# Substitutions in a minibinder against a DUF7426 family protein

The target is a DUF7426 family protein from Brachybacterium massiliense.

Target sequence: MKDLSAFAADTLDINLGRGRKVSIDPPSAADGAKLAALVTLGAAVATNDVNDGVNAIAQNLLKDLDTEGLHRLAVGDAYDTMLEQGWPGKDVETVCTYATYYWTFGEDTADQILESREKGPRGKLRRRGRN

Starting binder: SEEEKTEKIAKILIRGMKFLMDVAEGQGDEDAFEFLEKLLDKLENTDPEDYEEVMDEIGEEMEGEDNALIFFLLFLFDFVRVVV

In silico complex, binder last:
Amino acid sequence: MKDLSAFAADTLDINLGRGRKVSIDPPSAADGAKLAALVTLGAAVATNDVNDGVNAIAQNLLKDLDTEGLHRLAVGDAYDTMLEQGWPGKDVETVCTYATYYWTFGEDTADQILESREKGPRGKLRRRGRN
Amino acid sequence: SEEEKTEKIAKILIRGMKFLMDVAEGQGDEDAFEFLEKLLDKLENTDPEDYEEVMDEIGEEMEGEDNALIFFLLFLFDFVRVVV
Repeated sequence: MKDLSAFAADTLDINLGRGRKVSIDPPSAADGAKLAALVTLGAAVATNDVNDGVNAIAQNLLKDLDTEGLHRLAVGDAYDTMLEQGWPGKDVETVCTYATYYWTFGEDTADQILESREKGPRGKLRRRGRN
Repeated sequence: SEEEKTEKIAKILIRGMKFLMDVAEGQGDEDAFEFLEKLLDKLENTDPEDYEEVMDEIGEEMEGEDNALIFFLLFLFDFVRVVV
């Protein structure tokens, strides 16, 4: 038996603090292909390369998915783990969004997207007066 | 320039919304179509510099919403701000 364990894809390990840690397996080949299709659709829109074929791909990809289904492409069974542990919905969304970009573009891009959200109105910490 | 980047991002987002309206129509998703149509009208009356604030508000309002087309719209906005 050939041992290829040194070449196996690594997990994505996320720590949000407060005991919220999750380990995400790389997507399956089928799920990874769907994530790549999302990127292809985004690129087609960005380059104005949209046609009936691209539209058909989008309809097929998106017709049977809801937001949970799209998140599960990126995080697999970790989605159930976070729900079972009672994570706030915002934290689940943050992890799923980060993982989506991580698997499609890599760590640097995923970090940039998450940082851009923290600088916007949604990401600002609410100032609290104490004392 | 940052002004040129902002205008390009806005143009791509408008194009993306029109694309998703066509997808929604093909799927028979009237709720998504009407949402995108209203958002398109709002953005057409919004300065491109303010699109990020509008999209952040939509993201907050759509937390817990279960529609893949709206997810893709938010994904597209994040995507174009990185690649443009």

Every structure and binding effect described here is computed, not measured.

## Round 1: A68G

Q: Binder Ala68, in helix 4, rests against target Leu62. Going by the prediction, is A68G something I'd regret ordering?

A: No, predicted binding improves. Gly68 only grazes target Leu62, Leu65, Asp66 and Leu70, so the contacts don't explain the gain. This becomes the best design so far.

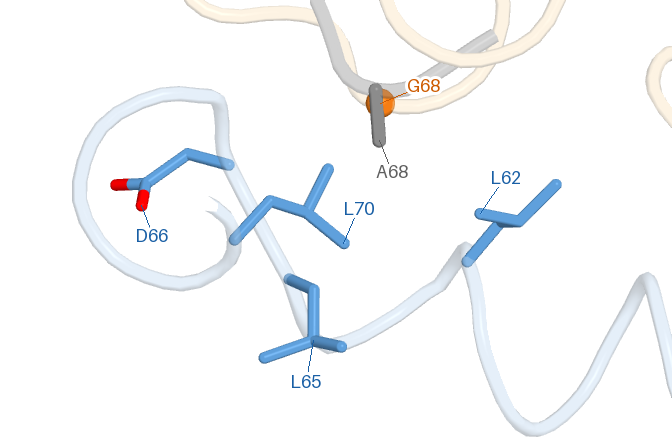
A68G, with the old side chain in gray, the new residue in orange and target Leu62, Leu65, Asp66 and Leu70 in blue. Only one of the repeated predictions is pictured each time, with dashes for its possible hydrogen bonds; some don't hold up in repeat predictions, and the text doesn't count them.

## Round 2: R15M + F19A + F72L

Q: In binder helix 1, Arg15 hydrogen-bonds to target Val45, Ala46 and Asn48, and Phe19 covers a patch including Val45, Val50 and Val54. Binder Phe72, in helix 4, meets target Leu38, Leu41, Gly42 and Leu62. Would ordering R15M + F19A + F72L give me a better predicted binder?

A: No, a far worse one in the model, and it is dropped. The variant cannot be placed reliably, so its contacts are unknown. It probably sacrifices both hydrogen bonds and hydrophobic burial.

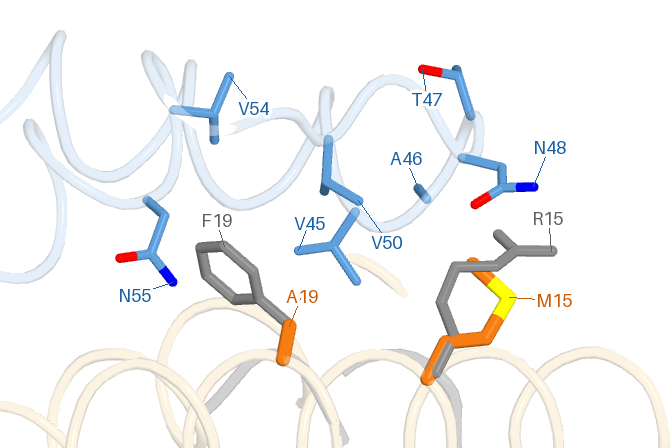
R15M and F19A, overlaid on the earlier pose, near target Val45, Asn48, Val50 and Val54.

## Round 3: G16I + F75M + D78R

Q: Binder Gly16, in helix 1, skims target Val45. In helix 4, Phe75 meets target Leu38, Val39 and Tyr101, and Asp78 forms a salt bridge with target Arg117. What's the predicted binding outcome of G16I + F75M + D78R?

A: A reduction, so none is kept. The pose shifts: Ile16 contacts target Val45, Met75 retains only target Tyr101, and Arg78 lies beside target Arg117. Repulsion between the arginines plausibly contributes.

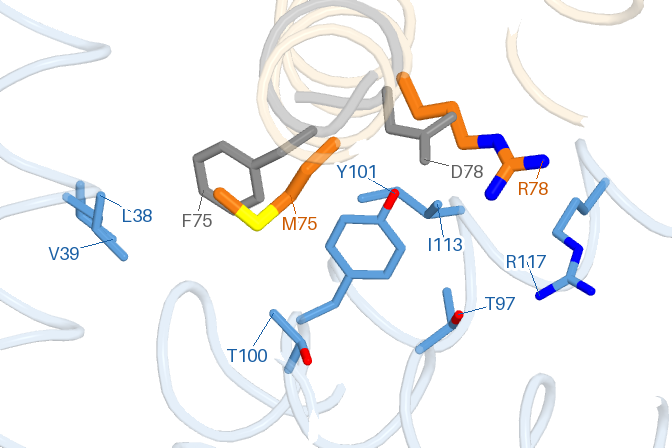
D78R and F75M with target Leu38, Val39, Tyr101 and Arg117.

## Round 4: D22S + F75L

Q: Binder Asp22, in helix 1, brushes target Asn55, while Phe75 spans target Leu38, Val39 and Tyr101. Would D22S + F75L disrupt modelled binding?

A: Yes, predicted binding falls sharply, and the pair is discarded. Ser22 stays marginal, and Leu75 touches target Thr97 and Tyr101 but misses Leu38 and Val39. Leucine may be too short to bridge this surface.

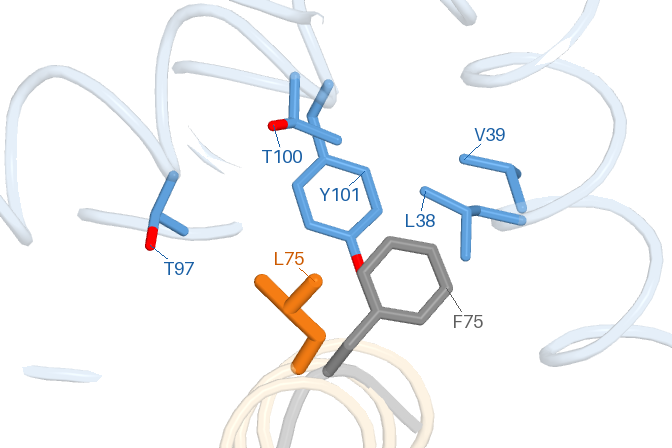
F75L with target Leu38, Val39, Thr97 and Tyr101.

## Round 5: D56W + G68T

Q: Binder Asp56, in helix 3, hydrogen-bonds to the backbone of target Arg122, and Gly68 lies near target Leu62 and Leu65. Does D56W + G68T strengthen predicted binding?

A: No, it gets weaker in the model, and neither stays. Trp56 leans on target Pro121, while Thr68 contacts target Leu62, Leu65 and Leu70. Binder Val23 and Gln27 lose contacts, suggesting that the added bulk nudges helix 1.

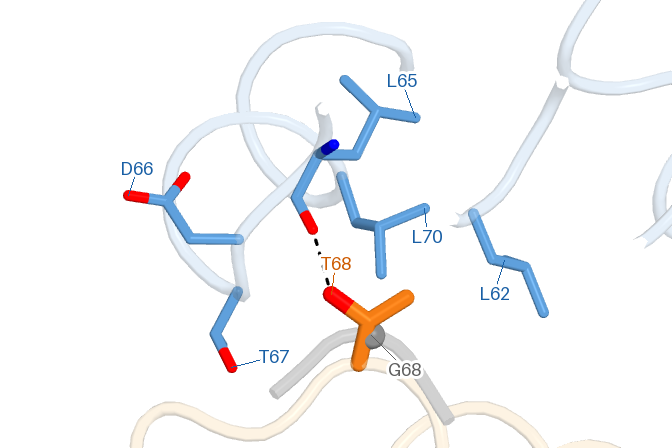
G68T with target Leu62, Leu65 and Leu70.

## Round 6: F75Y + D78E

Q: Binder Phe75 and Asp78 both touch target Tyr101, and Asp78 pairs with target Arg117. Is F75Y + D78E something I'd regret ordering?

A: Not really; predicted binding is about unchanged, though the pair isn't adopted. Tyr75 hydrogen-bonds to target Thr104, and Glu78 to target Tyr101 while keeping the salt bridge. Preserving the ring and the charge probably makes the pair tolerable.

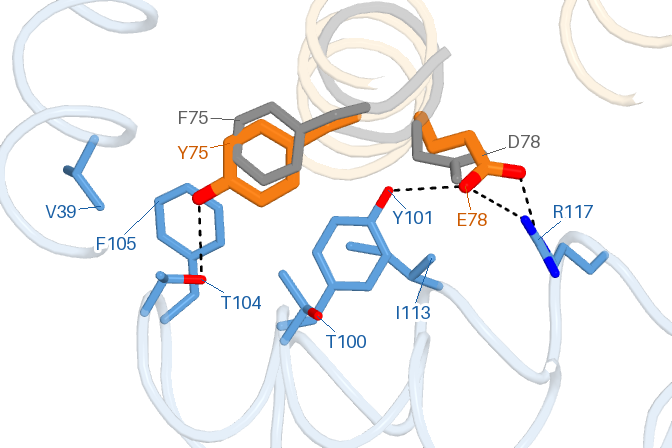
F75Y and D78E with target Tyr101, Thr104 and Arg117.

## Round 7: E65L + F75L + F79A

Q: Binder Glu65, in a loop, bonds through its backbone to target Thr67. In helix 4, Phe75 meets target Leu38, Val39 and Tyr101, and Phe79 meets target Gly42, Tyr101 and Phe105. Would ordering E65L + F75L + F79A give me a better predicted binder?

A: No, it is computed to be worse and is set aside. Leu65 keeps the backbone bond, Leu75 touches target Thr100 and Tyr101, and Ala79 reaches only target Phe105. Removing both rings may leave too little packing.

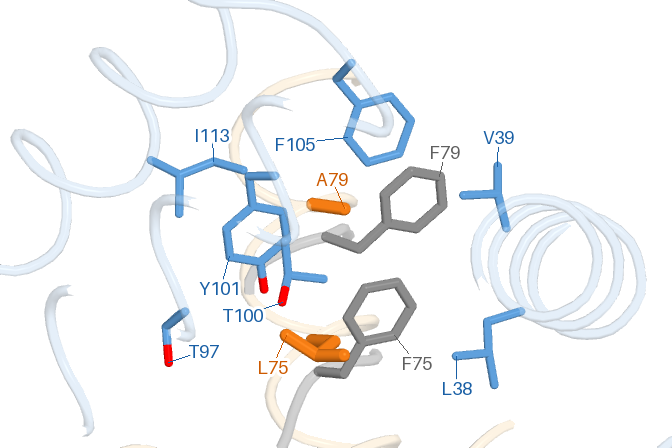
F75L and F79A with target Leu38, Tyr101 and Phe105.

## Round 8: R15K + D66N

Q: Binder Arg15 hydrogen-bonds to target Asn48 and the backbone of Val45 and Ala46. The binder's loop residue Asp66 sits near the target's like-charged Asp66. What's the predicted binding outcome of R15K + D66N?

A: A reduction, so both are dropped. Asn66 hydrogen-bonds to target Asp66 and Thr67, but Lys15 merely touches target Asn48. Losing the bonds of arginine's branched head likely outweighs any relief from repulsion.

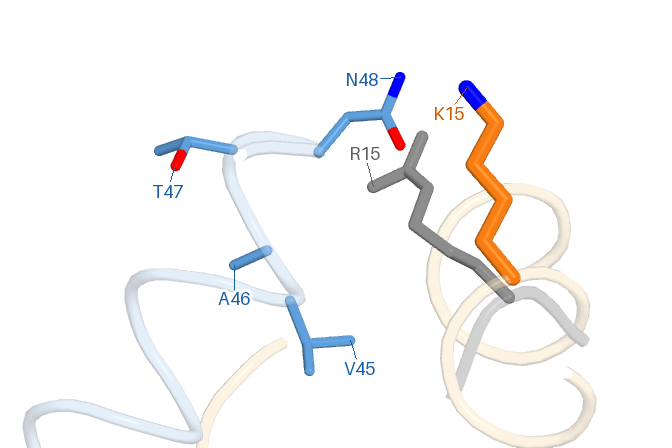
R15K with target Val45, Ala46 and Asn48.

## Round 9: F79Y

Q: Binder Phe79 lies against target Gly42, Tyr101 and Phe105. Would F79Y disrupt modelled binding?

A: No, binding looks undisturbed in the prediction. Tyr79 covers target Gly42, Ala43 and Phe105, and its hydroxyl apparently adds nothing useful. Phe79 stays.

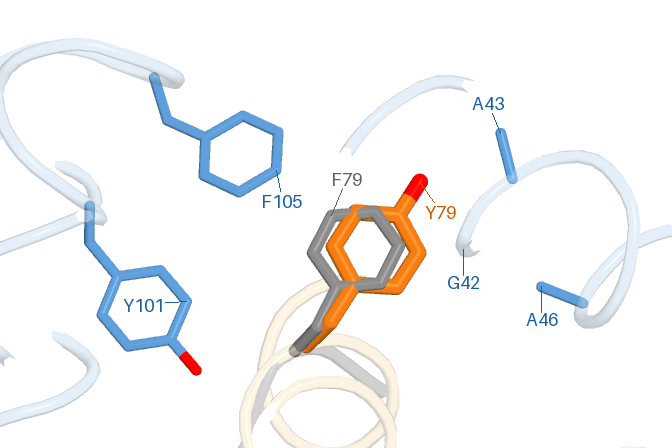
F79Y with target Gly42, Ala43 and Phe105.

## Round 10: F75V

Q: Binder Phe75 bridges target Leu38, Val39 and Tyr101. Does F75V strengthen predicted binding?

A: No, computed binding weakens, and Phe75 stays. Val75 touches target Tyr101 and Phe105 but not Leu38 or Val39, and binder Arg15 loses hydrogen bonds. This lone substitution suggests that position 75 needs a larger side chain's reach.

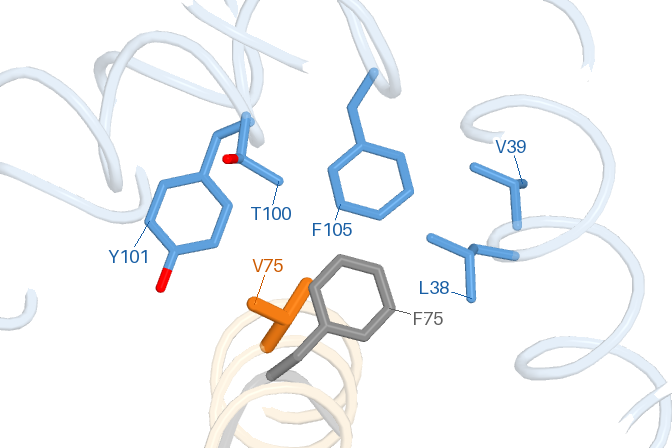
F75V with target Leu38, Val39, Tyr101 and Phe105.

## Round 11: I70V + D78E + F79A

Q: In binder helix 4, Ile70 has no lasting target contact, Asp78 pairs with target Arg117, and Phe79 meets target Gly42, Tyr101 and Phe105. Is I70V + D78E + F79A something I'd regret ordering?

A: No, it improves predicted binding, and all three join the best design so far. Val70 stays off the interface, Glu78 keeps the salt bridge and hydrogen-bonds to target Tyr101, and Ala79 touches target Phe105. The longer acid may fit better beside a smaller neighbor, but no single substitution can be credited.

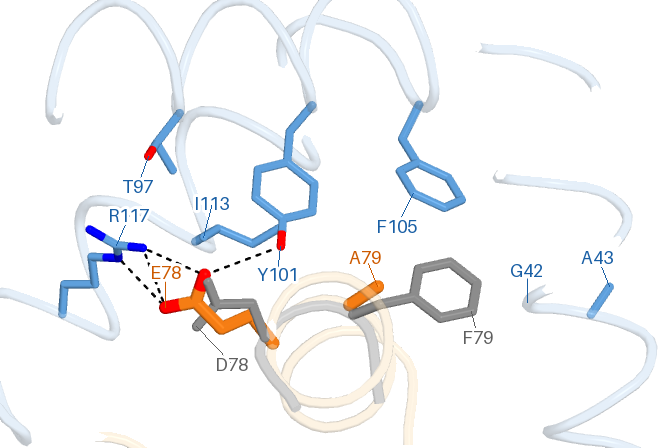
D78E and F79A with target Tyr101, Phe105 and Arg117.

## Round 12: E52Q + A79M + V82Q

Q: Binder Glu52, in helix 3, is off the interface. In helix 4, Ala79 touches target Phe105, and Val82 meets target Gln112 and Ile113. Would ordering E52Q + A79M + V82Q give me a better predicted binder?

A: No, a worse one is expected, so none is kept. Gln52 stays clear, Met79 adds target Gly42, and Gln82 meets target Thr109 and Ile113. A polar amide may suit Ile113 poorly, and binder Phe19 and Val23 also lose contacts.

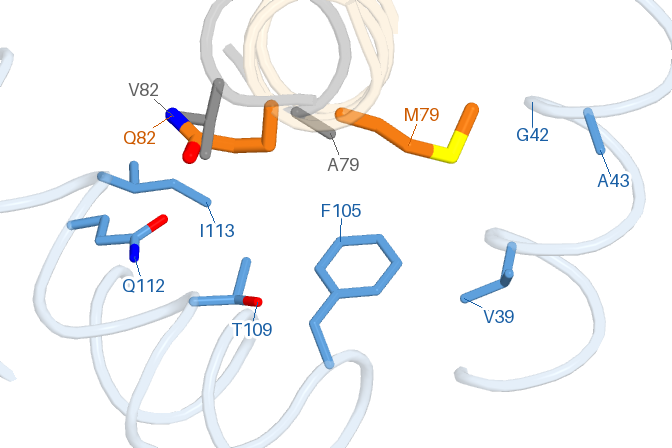
V82Q and A79M with target Gly42, Phe105, Thr109 and Ile113.

## Round 13: E57F

Q: Binder Glu57, in helix 3, makes no persistent target contact. What's the predicted binding outcome of E57F?

A: A reduction, so Glu57 stays. Phe57 finds no stable partner either, and the contacts don't account for the loss.

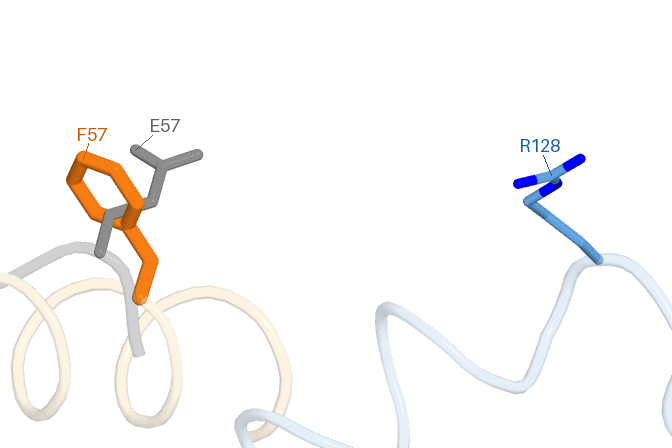
E57F with target Arg128.

## Round 14: D41N + F71L + F72Y

Q: Binder Asp41, in helix 2, is outside the interface. In helix 4, Phe71 meets target Thr67, Leu70 and His71, and Phe72 meets target Leu38, Leu41, Gly42 and Leu62. Would D41N + F71L + F72Y disrupt modelled binding?

A: No, predicted binding looks undisturbed, but the set isn't carried forward. Asn41 stays clear, Leu71 loses target His71, and Tyr72 hydrogen-bonds to the backbone of target Leu38 and Gly42. Gains and losses may cancel.

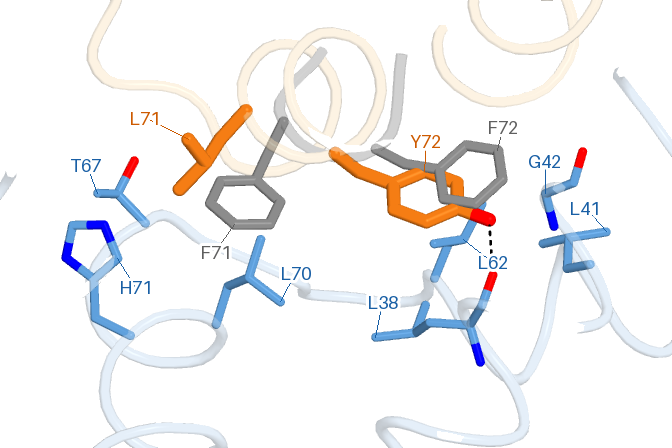
F72Y and F71L with target Leu38, Gly42, Leu70 and His71.

## Round 15: F19I + E52M + E78Q

Q: Binder Phe19 covers target Leu41, Val45, Val50, Val54, Asn55 and Ala58. Binder Glu52 has no steady partner, and Glu78 bonds to target Tyr101 and Arg117. Does F19I + E52M + E78Q strengthen predicted binding?

A: No, computed binding gets much weaker, and all are dropped. Ile19 retains only target Val45 and Val50, Met52 stays clear, and Gln78 loses the salt bridge and hydrogen bond. Reduced burial and lost charge pairing could both contribute.

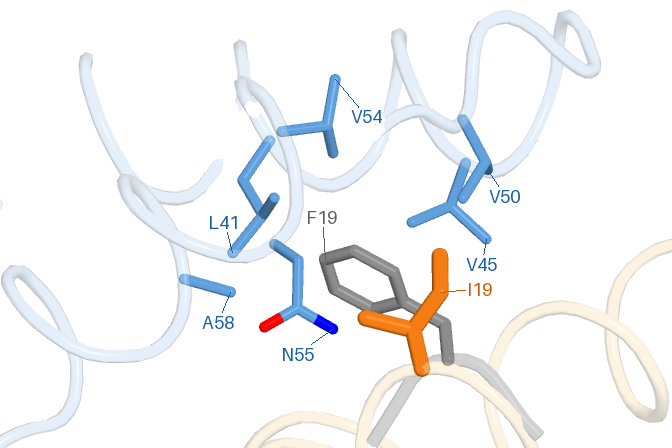
F19I with target Val45, Val50, Val54 and Ala58.

## Round 16: E52W + V82L

Q: Binder Glu52 lies outside the interface, while Val82 rests on target Gln112 and Ile113. Is E52W + V82L something I'd regret ordering?

A: Probably; predicted binding gets worse, and neither is kept. Trp52 finds no lasting contact and Leu82 keeps valine's partners, leaving the decline unexplained.

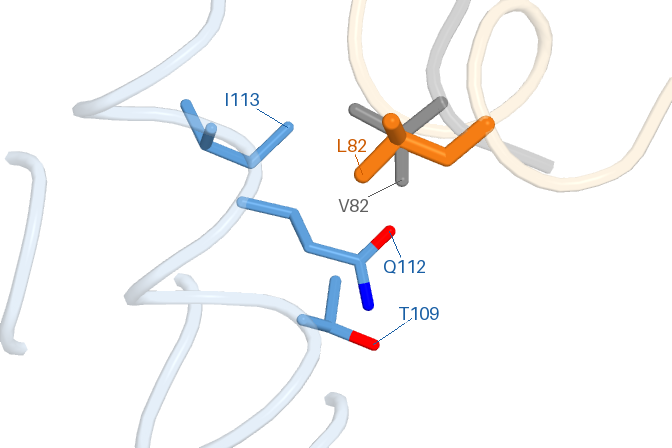
V82L with target Thr109, Gln112 and Ile113.

## Round 17: Q27T + E52T

Q: Binder Gln27, in helix 1, hydrogen-bonds to the backbone of target Gln59, and binder Glu52 has no steady partner. Would ordering Q27T + E52T give me a better predicted binder?

A: No, a roughly equivalent one in the model, which isn't adopted. Thr52 stays clear, and Thr27 touches target Gln59 without the hydrogen bond, suggesting that the bond is dispensable.

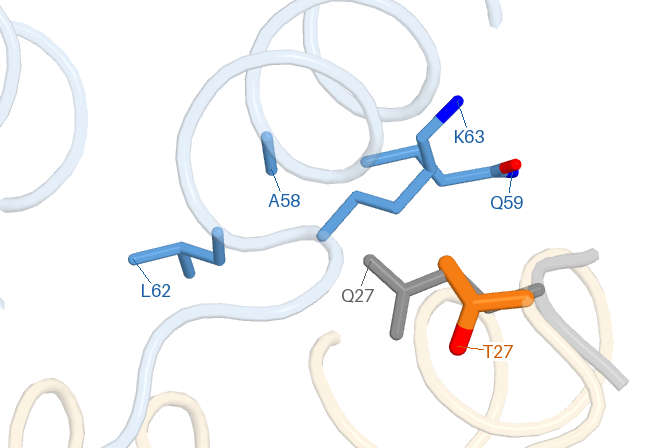
Q27T with target Ala58, Gln59 and Lys63.

## Round 18: Q27L + G68A

Q: Binder Gln27 bonds to target Gln59, and Gly68 now shares a backbone hydrogen bond with target Leu65. What's the predicted binding outcome of Q27L + G68A?

A: An improvement, and both are kept. Leu27 lies along target Gln59 and Lys63, and Ala68 meets target Leu62 and Leu65. Extra nonpolar contact may help. Since glycine beats alanine in round 1, either Leu27 drives the gain or the preference at 68 depends on context.

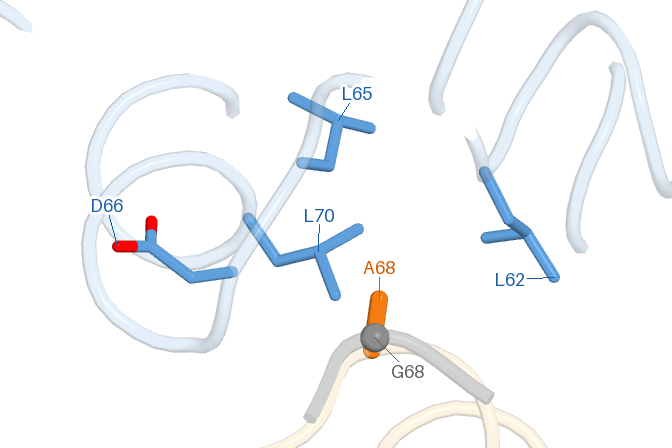
G68A with target Leu62, Leu65, Asp66 and Leu70.

## The resulting design

The best design overall comes from round 18. It carries Q27L + I70V + D78E + F79A, with Ala68 restored, and is predicted to bind far better than the start, through a confidently modelled interface.

Final binder: SEEEKTEKIAKILIRGMKFLMDVAEGLGDEDAFEFLEKLLDKLENTDPEDYEEVMDEIGEEMEGEDNALVFFLLFLFEAVRVVV

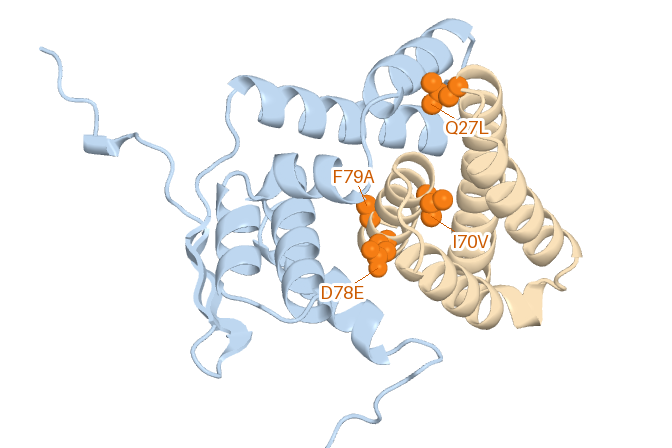
The final complex, with the target pale blue, the binder pale orange and side chains that differ from the start as orange spheres.

## What this target wants from a binder

The predictions favor a largely hydrophobic face on binder helices 1 and 4, anchored by a few polar bonds. On helix 1, they favor Arg15 for hydrogen bonds to target Val45, Ala46 and Asn48, and Phe19 for the valine-rich patch nearby, although neither is changed alone. Position 27 can trade its hydrogen bond for leucine's nonpolar contact.

On helix 4, they favor an aromatic ring at 75 against target Tyr101 and an acid at 78 opposite target Arg117. The better designs also have a ring at 72 among the target's leucines, glycine or alanine at 68, and valine at 82. Position 79 accepts phenylalanine or tyrosine, or alanine alongside Val70 and Glu78.

The predictions argue against replacing the rings at 19 and 75 with aliphatic side chains, giving up Arg15, or neutralizing or reversing the charge at 78, though most of that evidence comes from combined substitutions. Every variant that puts a large aromatic residue on helix 3, at 52, 56 or 57, is also predicted to bind worse.